A phenylalanine at the very end of the chain borders the site studied here on LolA, an outer membrane lipoprotein carrier protein from Flavobacteriales. The binder is a nanobody, numbered sequentially along its chain rather than by an antibody scheme. All structures are computed, and every verdict on binding comes from a prediction, not a measurement.

Target: MKLKFAIFFLLLFVKSFSQNFEGEIVYKNVCKSNKPDWKIEYCQLITDSIQNFYYKNGSYKYSHPKNENWTIFKQKENKIYTKTKKGKIFWKYTNSYNDSIVNVTINKKVLNILGYDCDELILETISGIQKYYYNSKLSINPELYKNHKYGNLYSITLITKSIPLKTIFIIESQGLVLESTAIKLDIDIIDKKIFLIPKNIEIEDGNF

Starting nanobody, the first lead: EVQLVESGGGLVQAGGSLRLSCVASGITFGDFPQAWYRQPPGNERDWVATIVEDKTFYADSVKGRFTVSRDNAKNTLYLQMNSLEPEDTATYYCWDMWSLIWGQGTLVTVSS

The predicted pose of the binder on its target:
């Protein structure tokens, strides 16, 4: 009886340990260049230096800290919505992407971010090199992304099974390196209202 | 389906000019960066020019010779190529940052 009771508690503990990440991350974004000074102006046009990231059950939001521009993925709809700095909202399905993966490399425990030892995923694609730094503490269910081909997200999440703490995009043809590094992590319940799309703004269809 | 269709490639003598066009369907140009890339025979795809908002950016190898522009009413991206050199021989590709989609390419051959 006592031994059976101890085995039962162990099984319950194992199941509760598999809970997926929900929470908020603050990313610091840096655009680096080995080319002349025009890259600074270009970087300022295409990147926000700080982004707030929210995650719940496969839905995610990246936003400017003042919420002036943002991108929301609604998992149940399989749609990305983007609000630009000019105030327009565009949407698309995520079920297609044309930046084929050429090579995959995985390196264990290469970097520590916010106290987490991270593995490194390196994707070589037609457009460049993408690096993802991840730890299973921020685990996610990859099956929520089986129809999310945009940005190779399904392929990436099948391997990492987690939200990255750092991402590096190397665009060799432009001499640009885009880096995104987690500087704050809050594991907490996310209000699903964060993912609501305003209905009083003109929404443009970016799909066919 | 988002599509980008390049045209205007062909054979031209060194010192000549060509104008490439990229017509988009399924998206609206003007709110996201668009770019031209080129892939020389047997080489990797190289960045040529980008337009973002009202600003243009160029690779050093084409600066002063090439001009990128956009006609939002026609949903068309252009590349005006002047003073062409044999080194400009490549397949030229249109790229859109919103869709992350490439066009099929248009071949430019510059003979000496």
């Amino acid at each position: 009886m006592k031994l059976k009771f101890a085995i039962f508690f162990l099984l319950l503990f194992v199941k509760s340990f598999s809970q997926n990440f929900e929470g908020e991350i603050v990313y610091k974004n840096v655009c680096k260049s080995n080319k002349p000074d025009w890259k600074i102006e270009y970087c300022q046009l295409i990147t926000d230096s700080i982004q707030n990231f929210y995650y719940k059950n496969g839905s995610y939001k990246y936003s400017h800290p003042k919420n002036e521009n943002w991108t929301i993925f609604k998992q149940k709809e399989n749609k990305i919505y983007t609000k630009t700095k000019k105030g327009k909202i565009f949407w698309k399905y995520t079920n297609s992407y044309n930046d084929s993966i050429v090579n995959v490399t995985i390196n264990k425990k290469v970097l520590n971010i916010l106290g987490y030892d991270c593995d490194e995923l390196i994707l070589e694609t037609i457009s460049g090199i993408q690096k993802y730094y991840y730890n299973s503490k921020l685990s996610i269910n990859p099956e929520l992304y089986k129809n999310h081909k945009y940005g190779n997200l399904y392929s990436i999440t099948l391997i990492t099974k987690s939200i990255p703490l750092k991402t590096i995009f190397i665009i060799e043809s432009q001499g640009l390196v885009l880096e995104s590094t987690a500087i704050k992590l809050d594991i907490d319940i996310i209000d699903k209202k964060i993912f609501l799309i305003p209905k009083n703004i003109e929404i443009e269809d970016g799909n066919f | 389906e988002v599509q980008l269709v390049e045209s205007g490639g062909g054979l031209v003598q060194a010192g000549g000019s060509l104008r490439l066009s990229c017509v988009a369907s399924g998206i609206t140009f003007g709110d996201f960066p668009q770019a031209w890339y080129r892939q020389p025979p047997g080489n990797e795809r190289d960045w040529v020019a980008t337009i973002v908002e009202d600003k243009t950016f160029y690779a050093d190898s084409v600066k002063g010779r090439f001009t990128v522009s956009r006609d939002n009413a026609k949903n068309t991206l252009y590349l005006q190529m002047n003073s062409l050199e044999p080194e400009d021989t490549a397949t030229y590709y249109c790229w859109d940052m919103w869709s992350l989609i490439w066009g099929q390419g248009t071949l430019v051959t510059v003979s000496s």

Each design makes replacements in the current lead and is compared with it.

Problem 1. Binder D31, in CDR1, forms a salt bridge with target K88 and rests on F90, while S99, in CDR3, grazes target Y150. What do D31S and S99K do together?

Solution. Computed binding goes down, and both are dropped. No reliable pose emerges. Removing an acid and adding a base may suit this lysine-rich site poorly, but their effects cannot be separated.

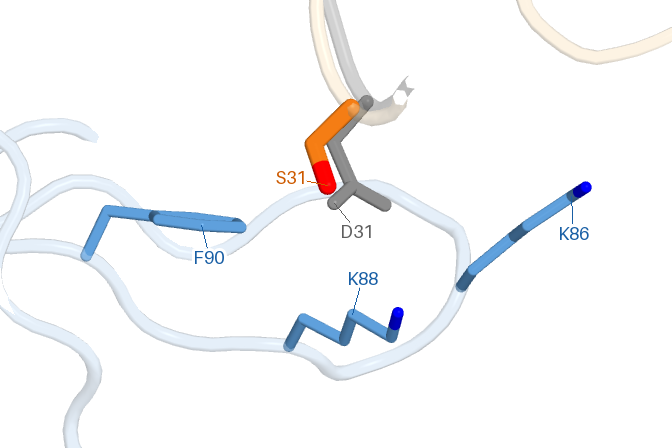
D31S near target K86, K88 and F90, with the old side chain gray, the new one orange and target residues blue. These views use one predicted model apiece and draw its polar contacts as dashes; the text goes by what most predictions agree on, which may be fewer bonds.

Problem 2. G26, in CDR1, brushes the target's tail, D205 to F208. How does G26Q fare?

Solution. Computed binding is about the same, so glycine stays. The glutamine only skims target N207, apparently offering little new.

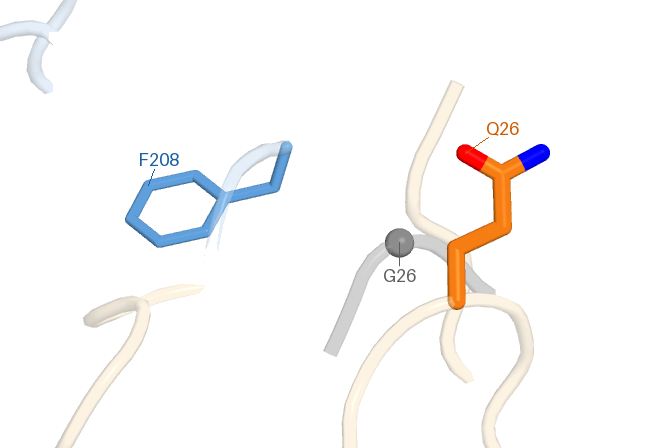
G26Q beside target F208.

Problem 3. W98, in CDR3, lies against target T82, F90, W91 and K92, with backbone hydrogen bonds to K92 and Y150. What follows from W98F?

Solution. It is expected to hurt and is discarded. The model finds no convincing pose, perhaps because the smaller ring cannot span this broad patch.

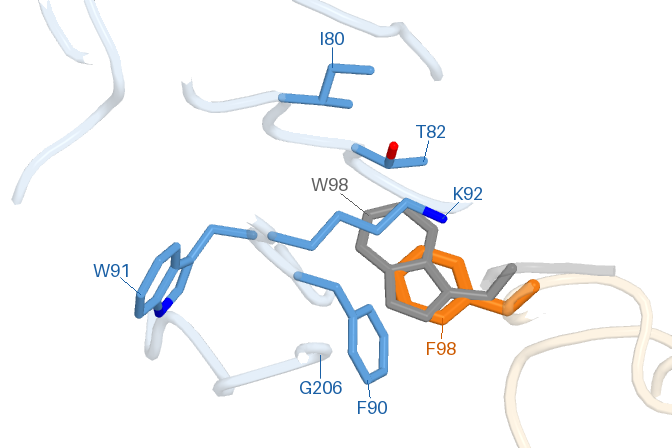
W98F with target T82, F90, W91 and K92.

Problem 4. P33, in CDR1, makes only faint contact with target I46. What is the effect of P33E?

Solution. Computed binding goes up, and this design becomes the current lead. The glutamate lies against target Y42 and hydrogen-bonds to it, a likely source of the gain, since proline has no polar side chain. Binder D31 trades target K88 and F90 for a salt bridge with K86, F32 leaves T82, and binder S99 gains a backbone hydrogen bond to target N98.

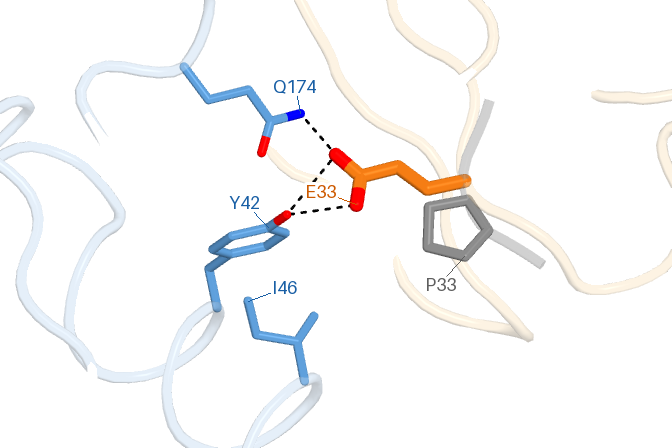
P33E with target Y42, I46 and Q174.

Problem 5. D54, in CDR2, pairs with target K86. W98 now touches target K92 and F208 and hydrogen-bonds to the G206 backbone. What about D54T with W98F?

Solution. Computed binding falls sharply, and neither is kept. No dependable pose results. W98F was unfavorable alone, and losing the salt bridge may add to the cost.

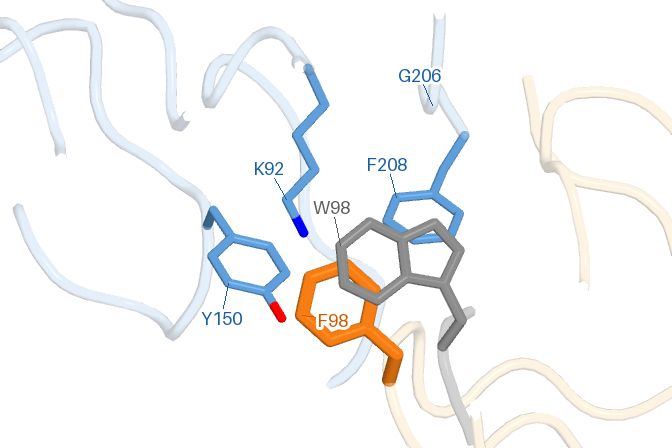
W98F with target K92, Y150, G206 and F208.

Problem 6. L100, in CDR3, sits against target Y97 and D99. How does L100K compare?

Solution. The lysine is expected to hurt, so leucine remains. It contacts target Y150 instead, and binder S99 loses its bond to target N98. Binder V52, E53 and W98 pick up contacts, but these seem not to repay the loss of leucine's hydrophobic fit against Y97.

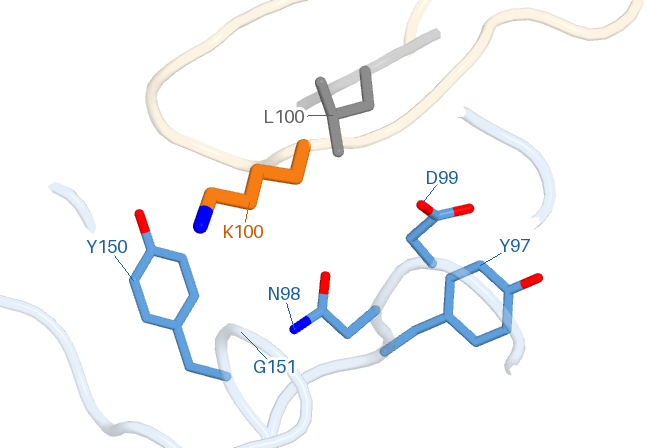
L100K with target Y97, N98, D99 and Y150.

Problem 7. D31 now touches target K86 and forms a salt bridge with it. What does D31E change?

Solution. Computed binding holds steady, and aspartate stays. The longer acid hydrogen-bonds to target T84 and lies along K86, K88 and F90, without the salt bridge. The exchange appears to be an even one.

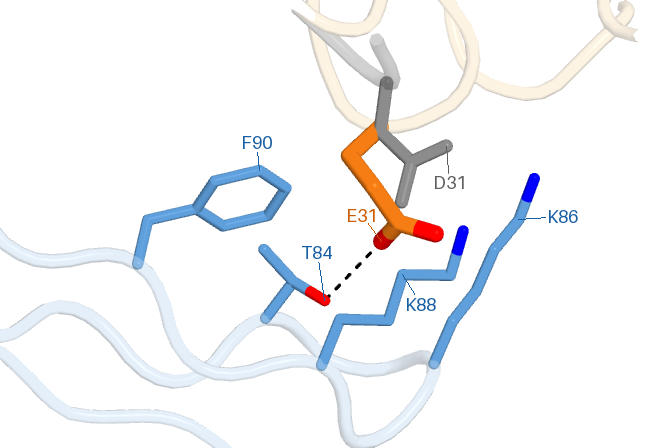
D31E with target T84, K86, K88 and F90.

Problem 8. In CDR3, W95 rests on target Q174, and L100 on target Y97 and D99. What happens with W95T and L100I?

Solution. The pair is expected to hurt greatly and is rejected. No trustworthy pose is found. Both new side chains branch close to the backbone and may crowd the loop, and threonine gives up a large ring, but neither can be blamed individually.

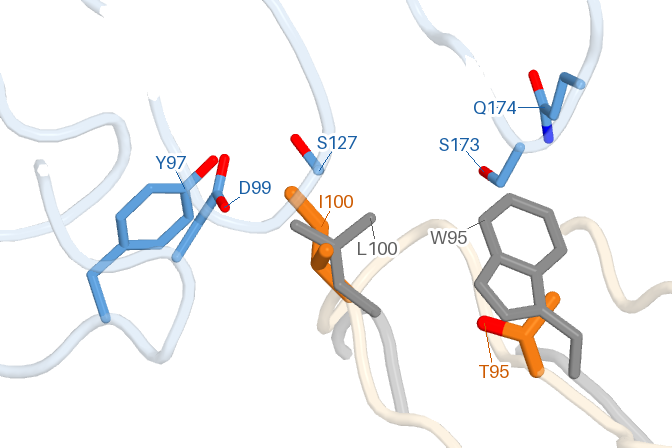
W95T and L100I with target Y97, D99, S173 and Q174.

Problem 9. K55, in CDR2, leans on target L45. What comes of K55Y?

Solution. Computed binding hardly moves, and lysine is retained. Tyrosine covers the same leucine, suggesting that either a ring or lysine's carbon chain will serve. Binder W47 and E53 gain contacts, while F57 leaves target W38 and binder K63 nears the like-charged target K39.

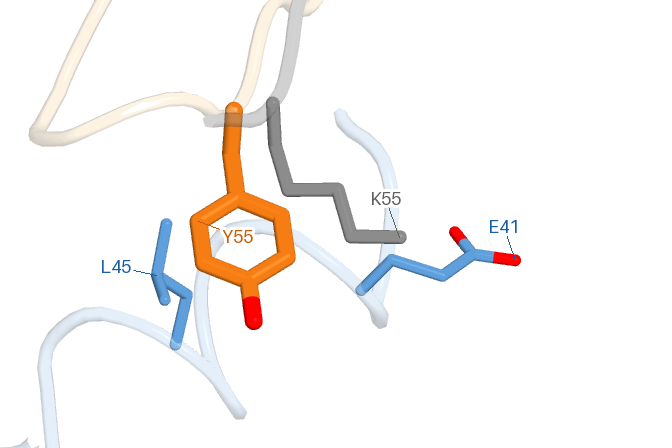
K55Y with target E41 and L45.

Problem 10. W98 still lies on target K92 and F208, bonded to the G206 backbone. How does W98L do?

Solution. Computed binding goes down steeply, so tryptophan stays. There is no credible pose. Leucine lacks both the broad ring and its NH donor, so hydrophobicity alone seems insufficient.

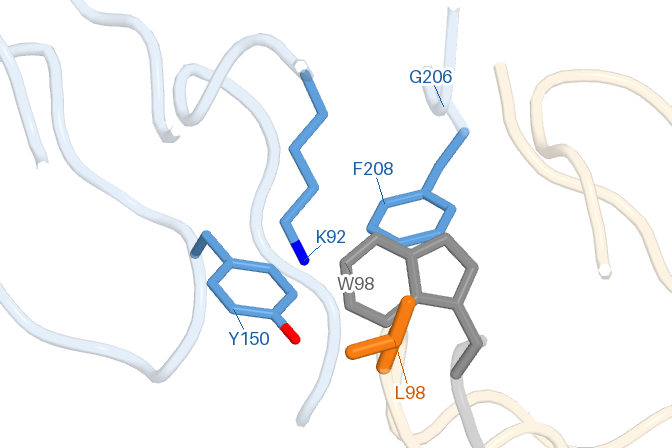
W98L with target K92, Y150, G206 and F208.

Problem 11. F57, in CDR2, covers target W38, E41, Y42 and L45. M97, in CDR3, just reaches target Y42 and I171. What do F57V and M97Q bring?

Solution. Together they are expected to help, and both enter the current lead. The pose shifts: V57 keeps target E41, Y42 and L45, while Q97 has no lasting target contact. Binder E44 gains a salt bridge with target K35, W47 moves from W38 to K39, and E33 now rests on I46 rather than Y42. The new seating may explain the gain, though neither replacement is tested alone.

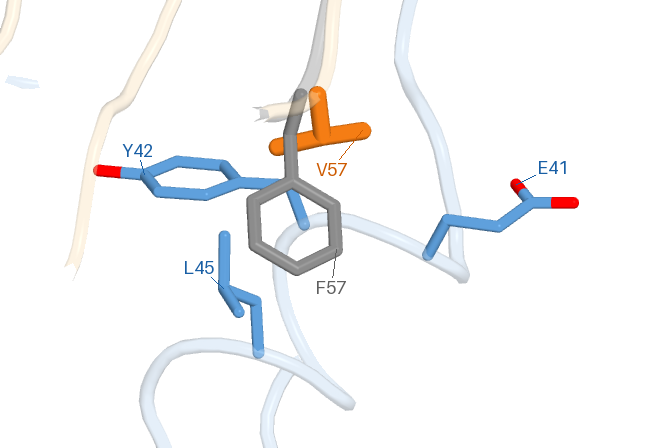
F57V with target E41, Y42 and L45, the old binder laid onto the new pose.

Problem 12. F32, in CDR1, nestles against target T82, T84 and F90. What does F32Y do?

Solution. Computed binding is essentially unchanged, and phenylalanine stays. Tyrosine keeps only F90. Binder D31 swaps its K86 salt bridge for a hydrogen bond to T84, and E33 settles against Y42 again, so the changes plausibly cancel.

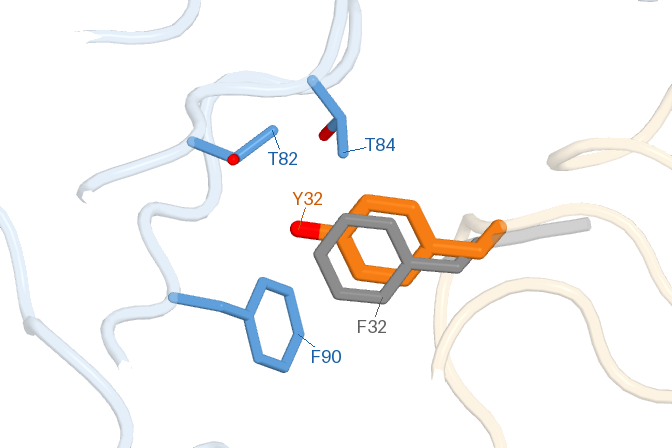
F32Y with target T82, T84 and F90.

Problem 13. In this pose, W98 touches target T82, F90, K92, G206 and F208. Its backbone bonds to K92, and its side chain to the G206 backbone. How does W98F fare here?

Solution. A large drop in computed binding rules it out. Phenylalanine still touches K92, G206 and F208 and makes a backbone hydrogen bond to Y150, but loses T82, F90 and the original bonds. Tryptophan's reach and ring NH probably both matter.

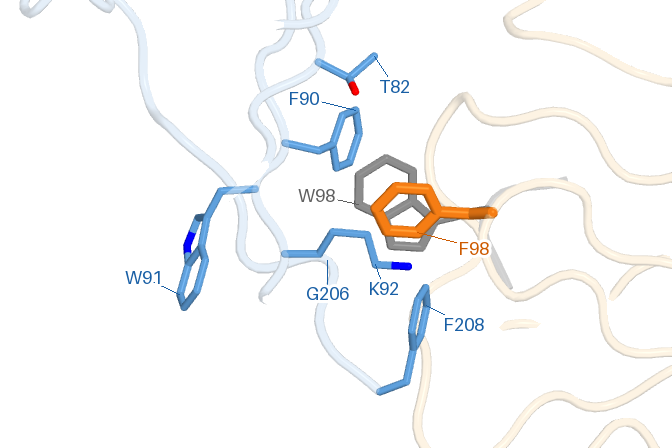
W98F with target T82, F90, K92, G206 and F208.

Problem 14. E53, in CDR2, lies against target K85 and K86 and hydrogen-bonds to their backbones. W98 spans the strands and tail as before. What results from E53D with W98D?

Solution. Computed binding goes down, and the current lead stands. D53 only touches K86. D98 forms a salt bridge with target K92 and a hydrogen bond to Y150, while binder L100 leaves target Y97 and S61 loses a bond to target D37. The new polar contacts may not make up for the missing ring, though the shorter acid at 53 could share the blame.

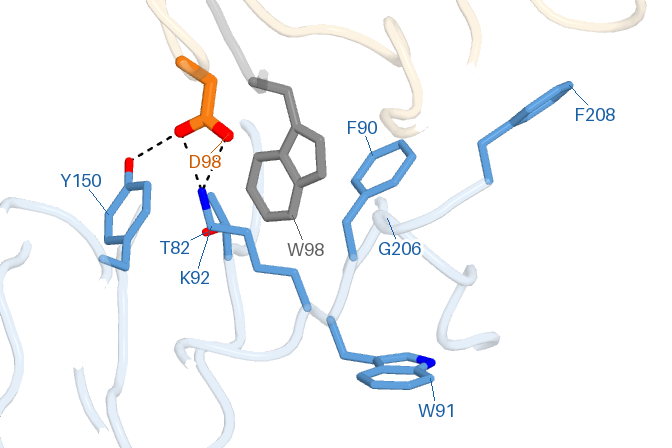
W98D with target F90, K92, Y150 and F208.

Problem 15. D31 touches target T84 and forms a salt bridge with K86. What is the effect of D31N?

Solution. The replacement is expected to make little difference and is not adopted. Asparagine only grazes T84, K88 and F90. The salt bridge therefore seems dispensable, as D31E also suggests.

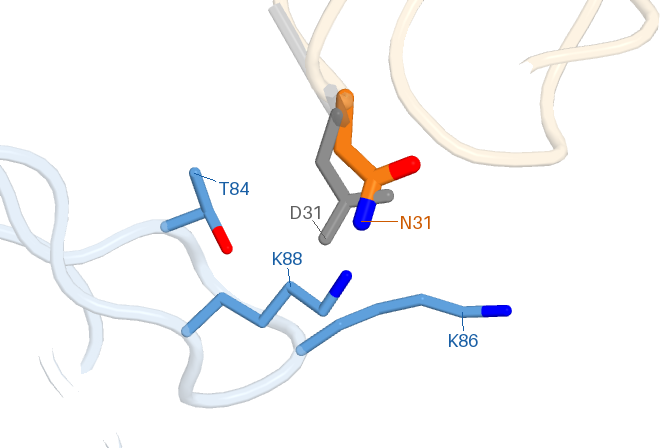
D31N with target T84, K86 and K88.

Problem 16. T50, in CDR2, presses on target Y42. What happens with T50D?

Solution. Aspartate is expected to hurt, so threonine stays. The contact with Y42 persists and does not itself explain the decline. Shielding a charge from water against the ring, near binder E33, may be costly.

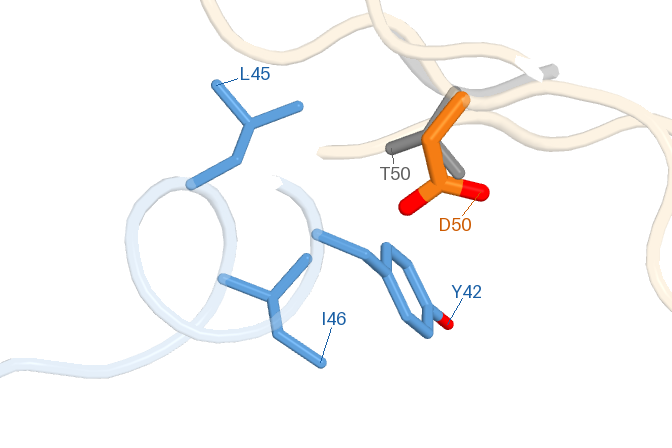
T50D with target Y42, L45 and I46.

Problem 17. G26 lightly touches target N207 and F208. How does G26K compare?

Solution. Computed binding goes up, making this design the current lead. Lysine touches the same residues just as lightly. Binder D31 gains a hydrogen bond to target T84, and E53 loses one to the K86 backbone. These contacts do not explain the gain. Attraction to the acidic tail is possible and would fit the indifference to glutamine, but no salt bridge appears.

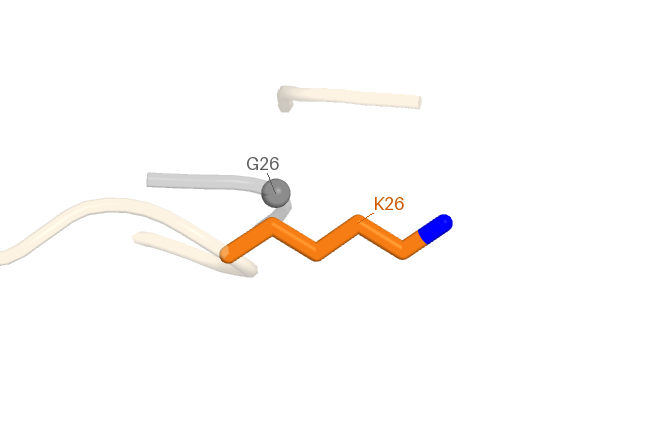
G26K, with no target residue close enough to be drawn.

The best design carries G26K, P33E, F57V and M97Q. Its computed binding is far above that of the starting nanobody, and its modelled interface is moderately confident.

Final nanobody: EVQLVESGGGLVQAGGSLRLSCVASKITFGDFEQAWYRQPPGNERDWVATIVEDKTVYADSVKGRFTVSRDNAKNTLYLQMNSLEPEDTATYYCWDQWSLIWGQGTLVTVSS

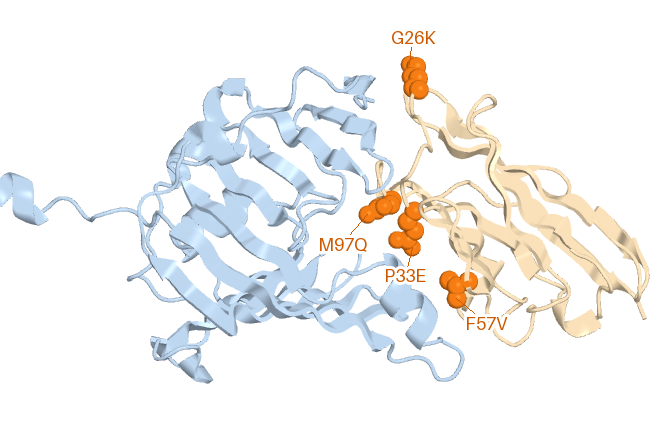
The final complex, target pale blue and binder pale orange, with side chains that differ from the start as orange spheres.

Above all, the predictions favor tryptophan at binder position 98, bridging the target's strand residues T82, F90, W91 and K92 and its tail at G206 and F208. Every design that replaces it loses computed binding. Around it, they favor an aromatic ring at 32 against target F90 and leucine at 100 against target Y97 and Y150. Binder W95, on target Q174, is worth keeping, though it is only tested in a pair.

On the target's helix, they favor glutamate at binder 33 to hydrogen-bond with Y42, uncharged threonine at 50, and valine at 57 when accompanied by glutamine at 97. Binder E44, D46, D54 and D60 pair with target K35, K86 and K39 in the final model, although none is tested alone. Binder positions 31 and 55 tolerate the alternatives tried singly, and lysine is preferred at 26 for uncertain reasons. The changes to avoid are a smaller side chain at 98, an acid at 50 and a lysine at 100.